# Designing a minibinder against a YdeN-like protein

The target is a YdeN-like protein: MKVFIIHGTNGNSKENWFPWLKEELEKTNIETIVPDFPTGDMQSLSSWLESFQPYIGRIDGDCIFVGHSLGPAFILSVLEQIDTRIRAAFLVAPFVSKLGIEQFDKSNKTFVEKEFNWEKIKTNCTDFTVYASDNDPYVSLERSRFVADHTDAKFKVVHGAGHFNAAAGYTKFKQLLEDIKSALQ

The starting binder is: RRYVILRNGDVEFEYSDDGRRRRYSIRSGEFVVDADEDPEEAVLLVFSLRSALNRAGIEYEFRSIED

Predicted starting complex, target first:
């Protein structure tokens, strides 16, 4: 069993709840991998897929994906390309569209300004959970609902969670940990 | 940039590009993908090919070469 945690736009492996979740999962002997993807001018779907290529042989039925913000769009792009089913995916504040914020939209373009093969995605994962905040300053609830609808996900609204980032107090995310543990049973 | 995949076995696979399916049938030997015109598509194709090779149990060598 292994878990991948995928950060968002201009993120890294050490931010938000990622280090905490990695530590908690590893306490139960679940290998947890948190890649540092190219950011800034180097942020693109192709650069992230290229960085992720060493992990292709490790994607199987014992794999869980966890993504924050832009990370879910990357996860969906991986899922539409592979020939292997994964165990489950947990998508925190996901979106697959422009946000209406020029700098973010430019950096996110190659990830979200495309059509997704939703049928292939759902073939490769049948257990999606989407978390959305009712006061996210960047990602509206409806943007995350769109992702949940197209993945047939369990849709969970977390009131007052902001963007599920450190600025909103999310250096831990206990509900997510419990939901992951439940999916392993 | 060029991607080179060398393997001992034939494989058929599909990949997704902008919501469309594309099919490839490739034979044993060296397969080269040129990423100059469309780096996004090239990476998608290589990613899907490596996934298909792993599922088929076909061993391969992969190289990413900058020109």

Every structure and binding effect here is computed rather than measured, and is at best a reasonable guess.

Trial 1. How would binding shift if the starting binder took on F62Y and E66P? Result: it is predicted to stay about the same. Phe62 rests against the target's Gln53, which tyrosine only grazes, and loop position 66 has no lasting contact with either side chain. The starting binder remains the template, the best design so far.

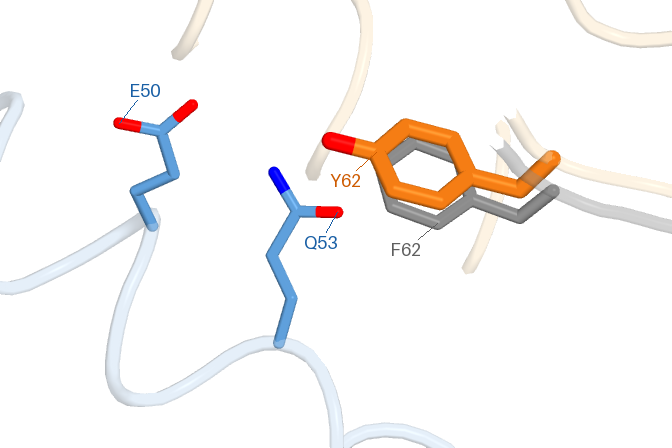
F62Y beside the target's Glu50 and Gln53, with the old side chain gray, the new one orange and target residues blue. Only one of the repeated predictions is pictured each time, with dashes for its possible hydrogen bonds; a bond that most other predictions lack is treated as absent in the text.

Trial 2. Does R50T strengthen binding? Result: no, predicted binding weakens. Arg50, on the binder's helix, hydrogen-bonds to the target's Gln53 and lies against it and Ile56. With threonine, no reliable bound arrangement emerges; it is probably too short to replace those contacts.

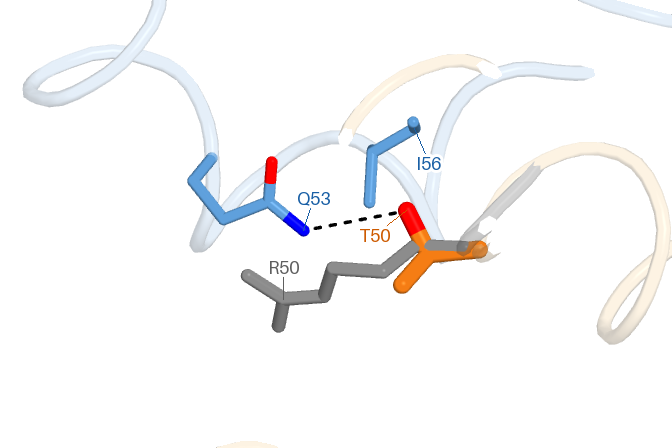
R50T with the target's Gln53 and Ile56.

Trial 3. What is your best estimate: does S16I strengthen, weaken or preserve binding? Result: it strengthens it, by this prediction. On the binder's second strand, isoleucine trades serine's hydrogen bond to the target's Asn117 for packing, while keeping the contact with Glu80 and the backbone bond to Gln81. The binder's Gly19 also gains a backbone bond to Asn117. A larger nonpolar side chain seems to fill this spot better, and S16I enters the template.

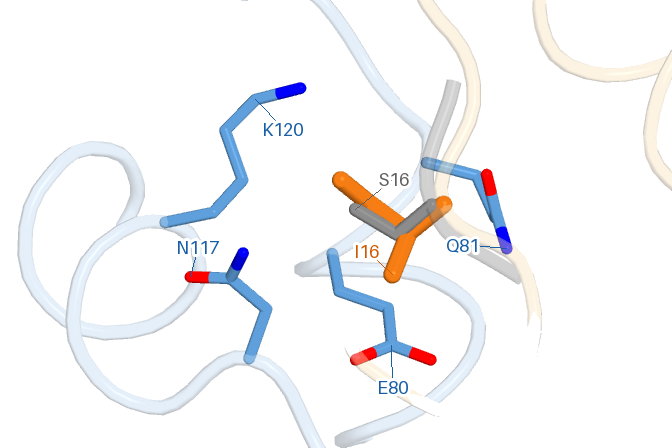
S16I among the target's Glu80, Gln81, Asn117 and Lys120.

Trial 4. How would binding shift with I16K? Result: it is predicted to weaken sharply. Ile16 nestles against the target's Glu80 and Asn117, whereas the lysine variant cannot be placed with confidence. A long, charged side chain may fit poorly here, especially near the target's Lys120.

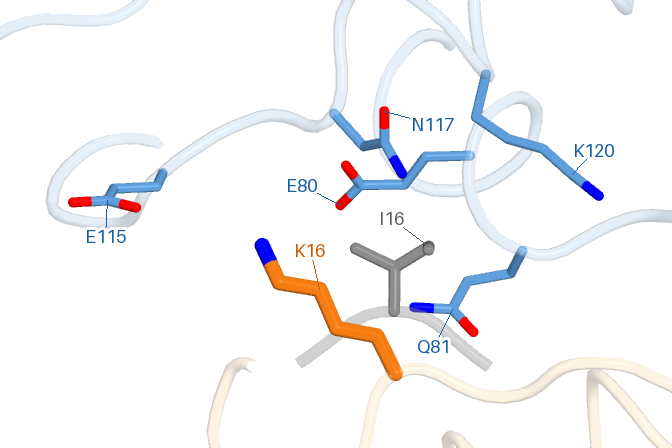
I16K with the target's Glu80, Gln81, Asn117 and Lys120.

Trial 5. Do R1Y, D18I and A52H together strengthen binding? Result: no, modelled binding gets much weaker, and the complex becomes uncertain. In the template, Arg1 forms a salt bridge with the target's Glu50, Asp18 hydrogen-bonds to its Glu115 backbone, and Ala52 grazes its Asp83. Lost polar contacts or added bulk could be responsible, but no single mutation can be blamed.

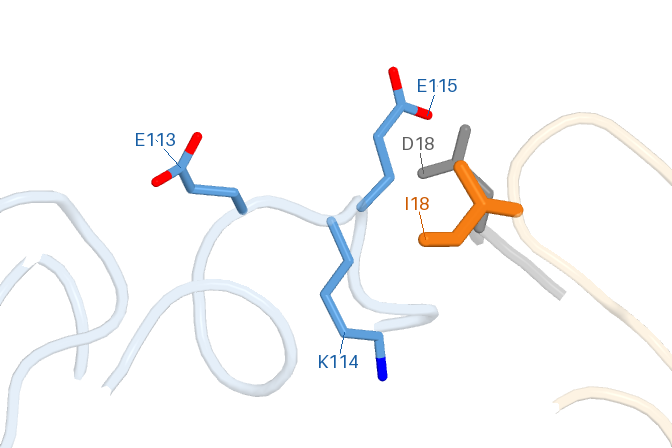
D18I beside the target's Glu113, Lys114 and Glu115.

Trial 6. Would you expect P39D to strengthen, weaken or preserve binding? Result: it weakens it greatly, by this prediction. Pro39 only brushes the target's Ser46, and the variant has no dependable placement, so contacts do not explain the loss. Proline may help shape the start of the binder's helix.

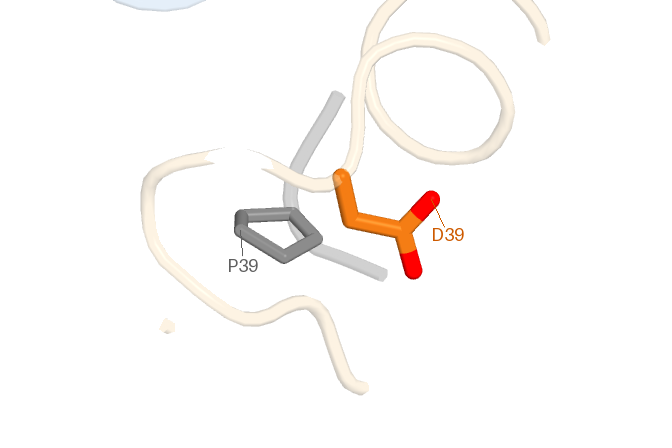
P39D, with no target residue close enough to be drawn.

Trial 7. What would happen to binding if the template took on F47V? Result: it is expected to weaken. Phe47 reaches from the helix to the target's Leu49, Phe52, Gln53, Ile56, Val78 and Gln81. Valine retains only Leu49 and Ile56, and the binder's Arg50 loses its own packing on Ile56. This largely hydrophobic patch apparently needs a large side chain.

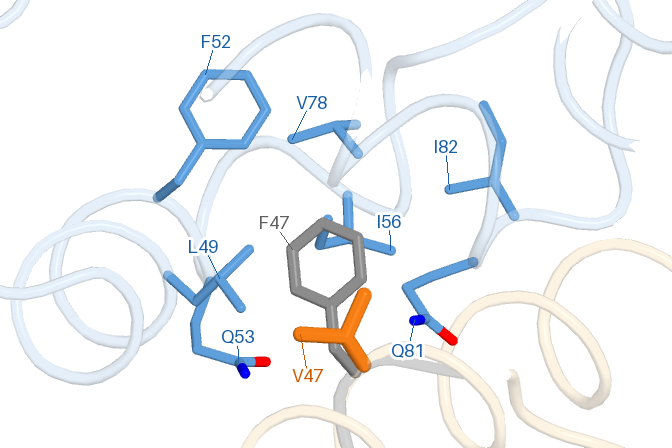
F47V among the target's Leu49, Phe52, Gln53, Ile56, Val78 and Gln81.

Trial 8. Does S48H strengthen binding? Result: no, predicted binding falls steeply. Ser48, on the helix, hydrogen-bonds to both the backbone and the side chain of the target's Gln81. Histidine yields no trustworthy complex, perhaps because its ring crowds a space suited to a small hydroxyl.

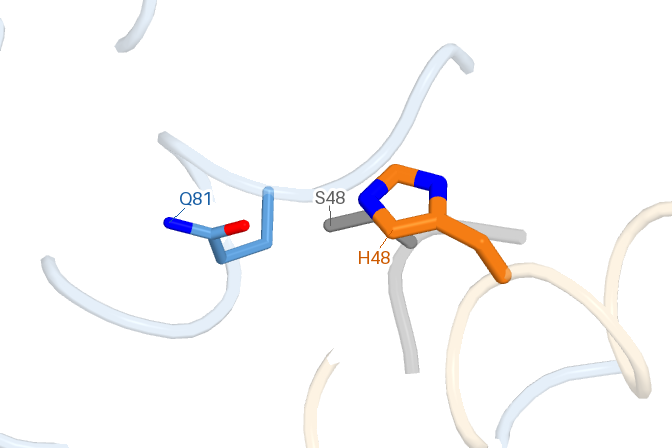
S48H beside the target's Gln81.

Trial 9. By your estimate, do R1V, F47V and S48T strengthen, weaken or preserve binding? Result: they weaken it greatly, as computed. The original residues supply the salt bridge to the target's Glu50, the packing around its Leu49 and the hydrogen bonds to its Gln81; the new contacts cannot be established. F47V, already unfavorable alone, probably contributes.

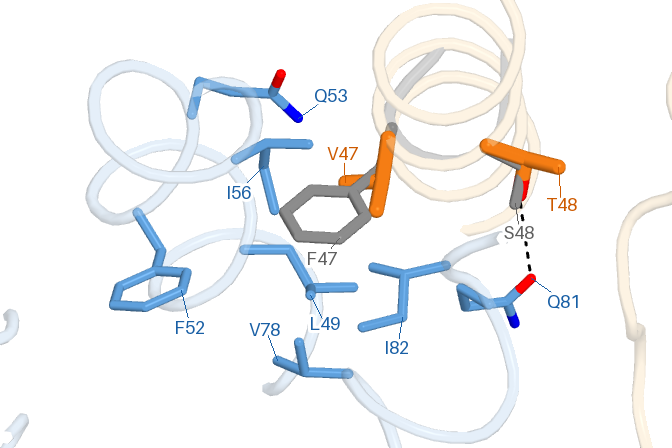
F47V and S48T with the target's Leu49, Phe52, Ile56 and Gln81.

Trial 10. How would binding respond to E40T? Result: it is predicted to weaken. Glu40, early in the helix, lies against the target's Ser46 and Thr110, while threonine only skims Leu45 and Ser46. The shorter side chain seems to lack the reach.

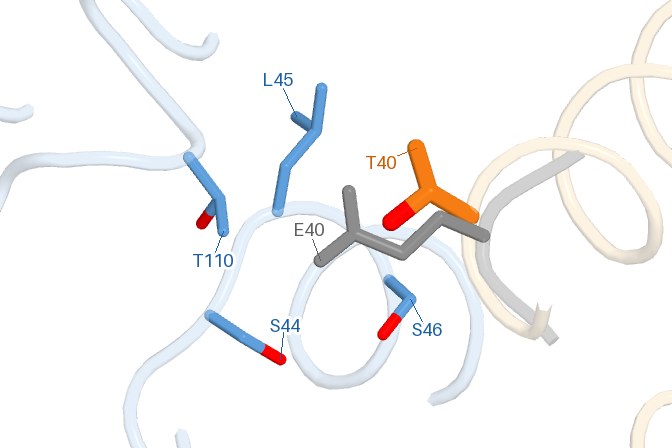
E40T near the target's Ser44, Leu45, Ser46 and Thr110.

Trial 11. Do V43A, L44I and S64R strengthen binding? Result: yes, predicted binding becomes much stronger. On the last strand, Ser64 hardly reaches the target's Glu50, but arginine packs against it and forms a salt bridge. On the helix, Ala43 keeps valine's contacts with the target's Ser46 and Leu49, while Ile44 keeps Gln81 and loses Leu49. The binder's Arg1, Phe47 and Ser51 shed some packing, and its Glu14 nears the target's like-charged Asp83. The salt bridge is a plausible source of the gain, though it is not tested alone. All three mutations enter the template.

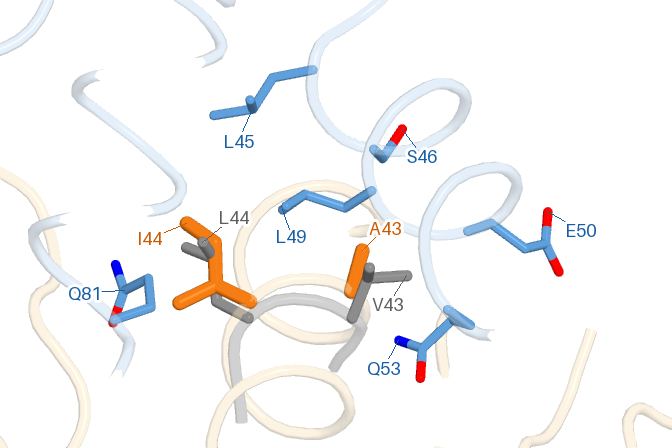
V43A and L44I with the target's Leu45, Ser46, Leu49 and Gln81.

Trial 12. Would you judge that G9A and F62Y strengthen, weaken or preserve binding? Result: they strengthen it, by this prediction. Loop position 9 has no lasting target contact before or after. Tyr62 brushes the target's Gln53, which Phe62 no longer steadily touches, and the binder's Arg1 regains packing on the target's Glu50. These small changes hardly explain the gain, and F62Y with E66P makes no difference in trial 1, so the credit stays open. Both mutations enter the template.

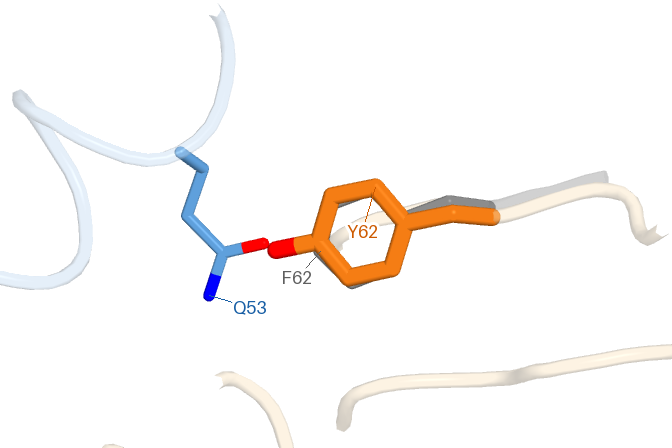
F62Y beside the target's Gln53.

Trial 13. How would binding shift with R21H and R50G? Result: it is expected to weaken severely. Arg21, on the third strand, lies against the target's Lys120; histidine instead hydrogen-bonds to Asn117. Gly50 gives up arginine's hold on the target's Gln53 and only grazes Ile56. The binder's Arg1 and Tyr3 also lose their bonds to the target's Glu50. Trial 2 suggests that removing Arg50 accounts for part of the loss.

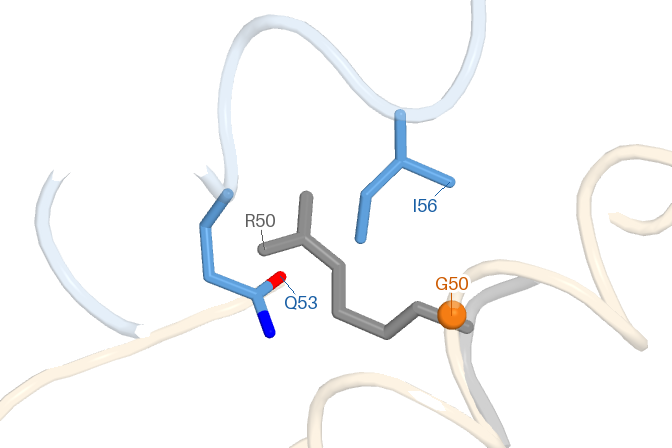
R50G with the target's Gln53 and Ile56.

Trial 14. Do I16V and P39D strengthen binding? Result: no, computed binding gets far weaker. Val16 keeps isoleucine's contacts except for packing on the target's Gln81, and Asp39, like proline, skims the target's Ser46. The binder's Glu40 and Tyr62 gain contacts, but its Arg1 and Tyr3 lose their bonds to the target's Glu50. Given trial 6, P39D is the likelier cause.

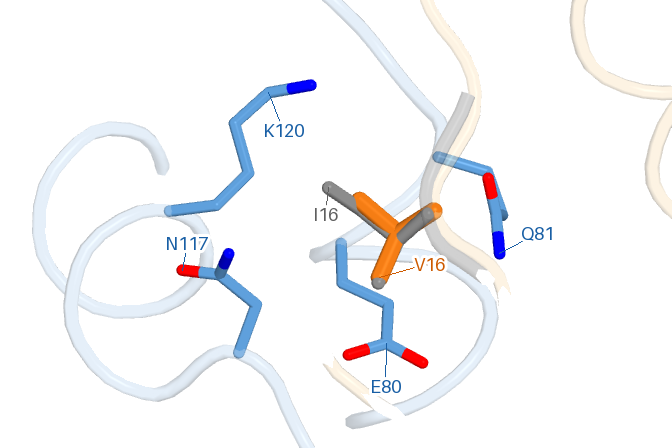
I16V among the target's Glu80, Gln81, Asn117 and Lys120.

Trial 15. What is your estimate for Y62H: stronger, weaker or unchanged binding? Result: weaker, by this prediction. Both rings only brush the target's Gln53, so the effect may be indirect. The binder's Arg1 loses its salt bridge to the target's Glu50, while the binder's Arg55 trades a hydrogen bond to the target's Asp83 backbone for a salt bridge with that residue.

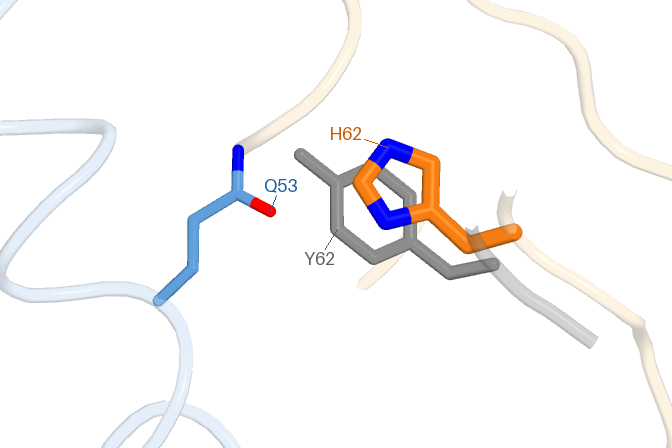
Y62H beside the target's Gln53.

Trial 16. How would binding change if the template took on R21D? Result: it is predicted to weaken greatly. Arg21 presses against the target's Lys120 despite their like charges. Aspartate might be expected to attract that lysine, yet it makes no lasting contact, and the binder's Ile16 loses its hold on the target's Glu80 and Gln81. Arginine's length and packing may outweigh the repulsion.

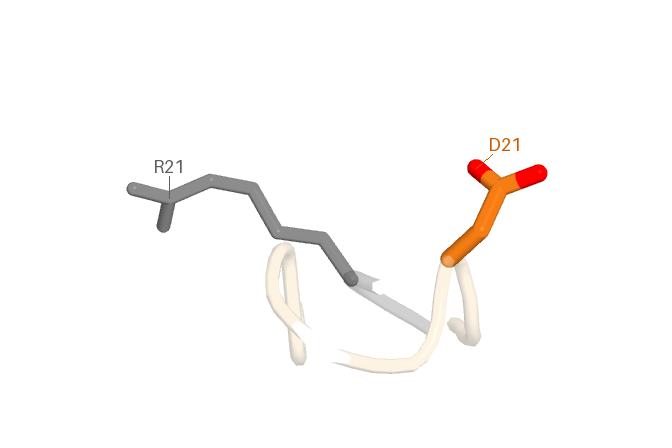
R21D, with the old binder laid onto the new pose and no target residue close enough to be drawn.

Trial 17. Do I16R, R21W and E40D strengthen binding? Result: no, predicted binding gets much weaker, with no reliable complex to inspect. The template's Ile16 sits against the target's Glu80, Gln81 and Asn117, Arg21 against its Lys120, and Glu40 hydrogen-bonds to its Ser46. Charge at 16 and shortening at 40 echo earlier losses, but the effects cannot be separated.

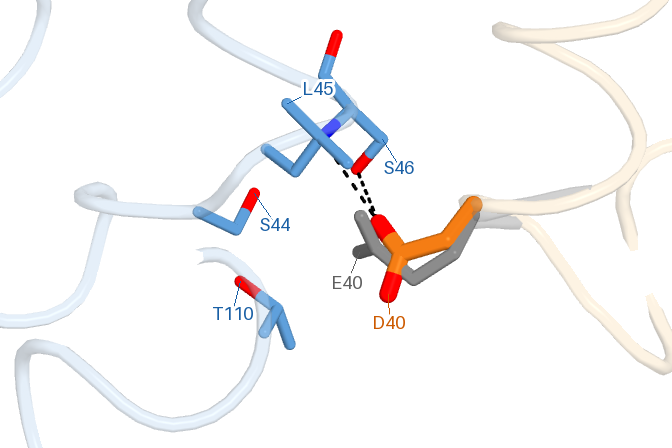
E40D near the target's Ser44, Leu45, Ser46 and Thr110.

The best design is the template from trial 12, which carries G9A, S16I, V43A, L44I, F62Y and S64R. It is predicted to bind far better than the starting binder, through a confidently modelled interface.

Its sequence is: RRYVILRNADVEFEYIDDGRRRRYSIRSGEFVVDADEDPEEAAILVFSLRSALNRAGIEYEYRRIED

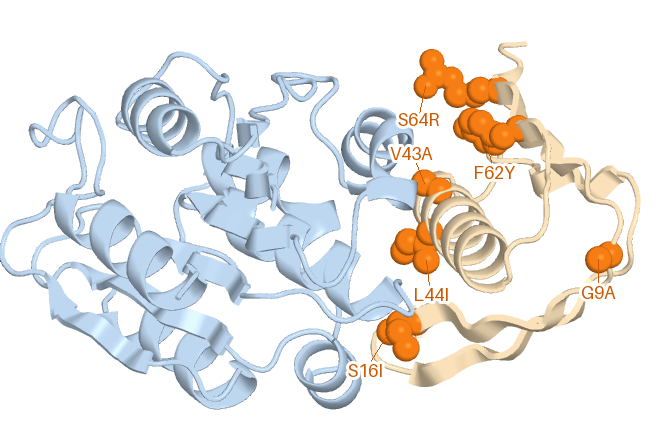
The final complex, with the target pale blue, the binder pale orange and side chains that differ from the start as orange spheres.

What, then, does this target want? On the binder's helix, the predictions favor a large hydrophobic residue, Phe47, against the target's Leu49, Phe52, Ile56 and Val78. Around it they favor small Ser48 bonding to the target's Gln81, and long Glu40 and Arg50 reaching its Ser46 and Gln53. Compact nonpolar residues at 43 and 44 complete that face.

Away from the helix, the predictions favor nonpolar Ile16 by the target's Glu80 and Asn117, and long Arg21 against its Lys120, with the binder's Asp18 and Gly19 holding the target's Glu115 backbone. The best design also surrounds the target's Glu50 with Arg1, Tyr3 and Arg64. The changes to avoid in the binder, as predicted, are shorter side chains at 40, 47 and 50, bulk at 48, positive charge at 16, aspartate at 21 or 39, and histidine at 62.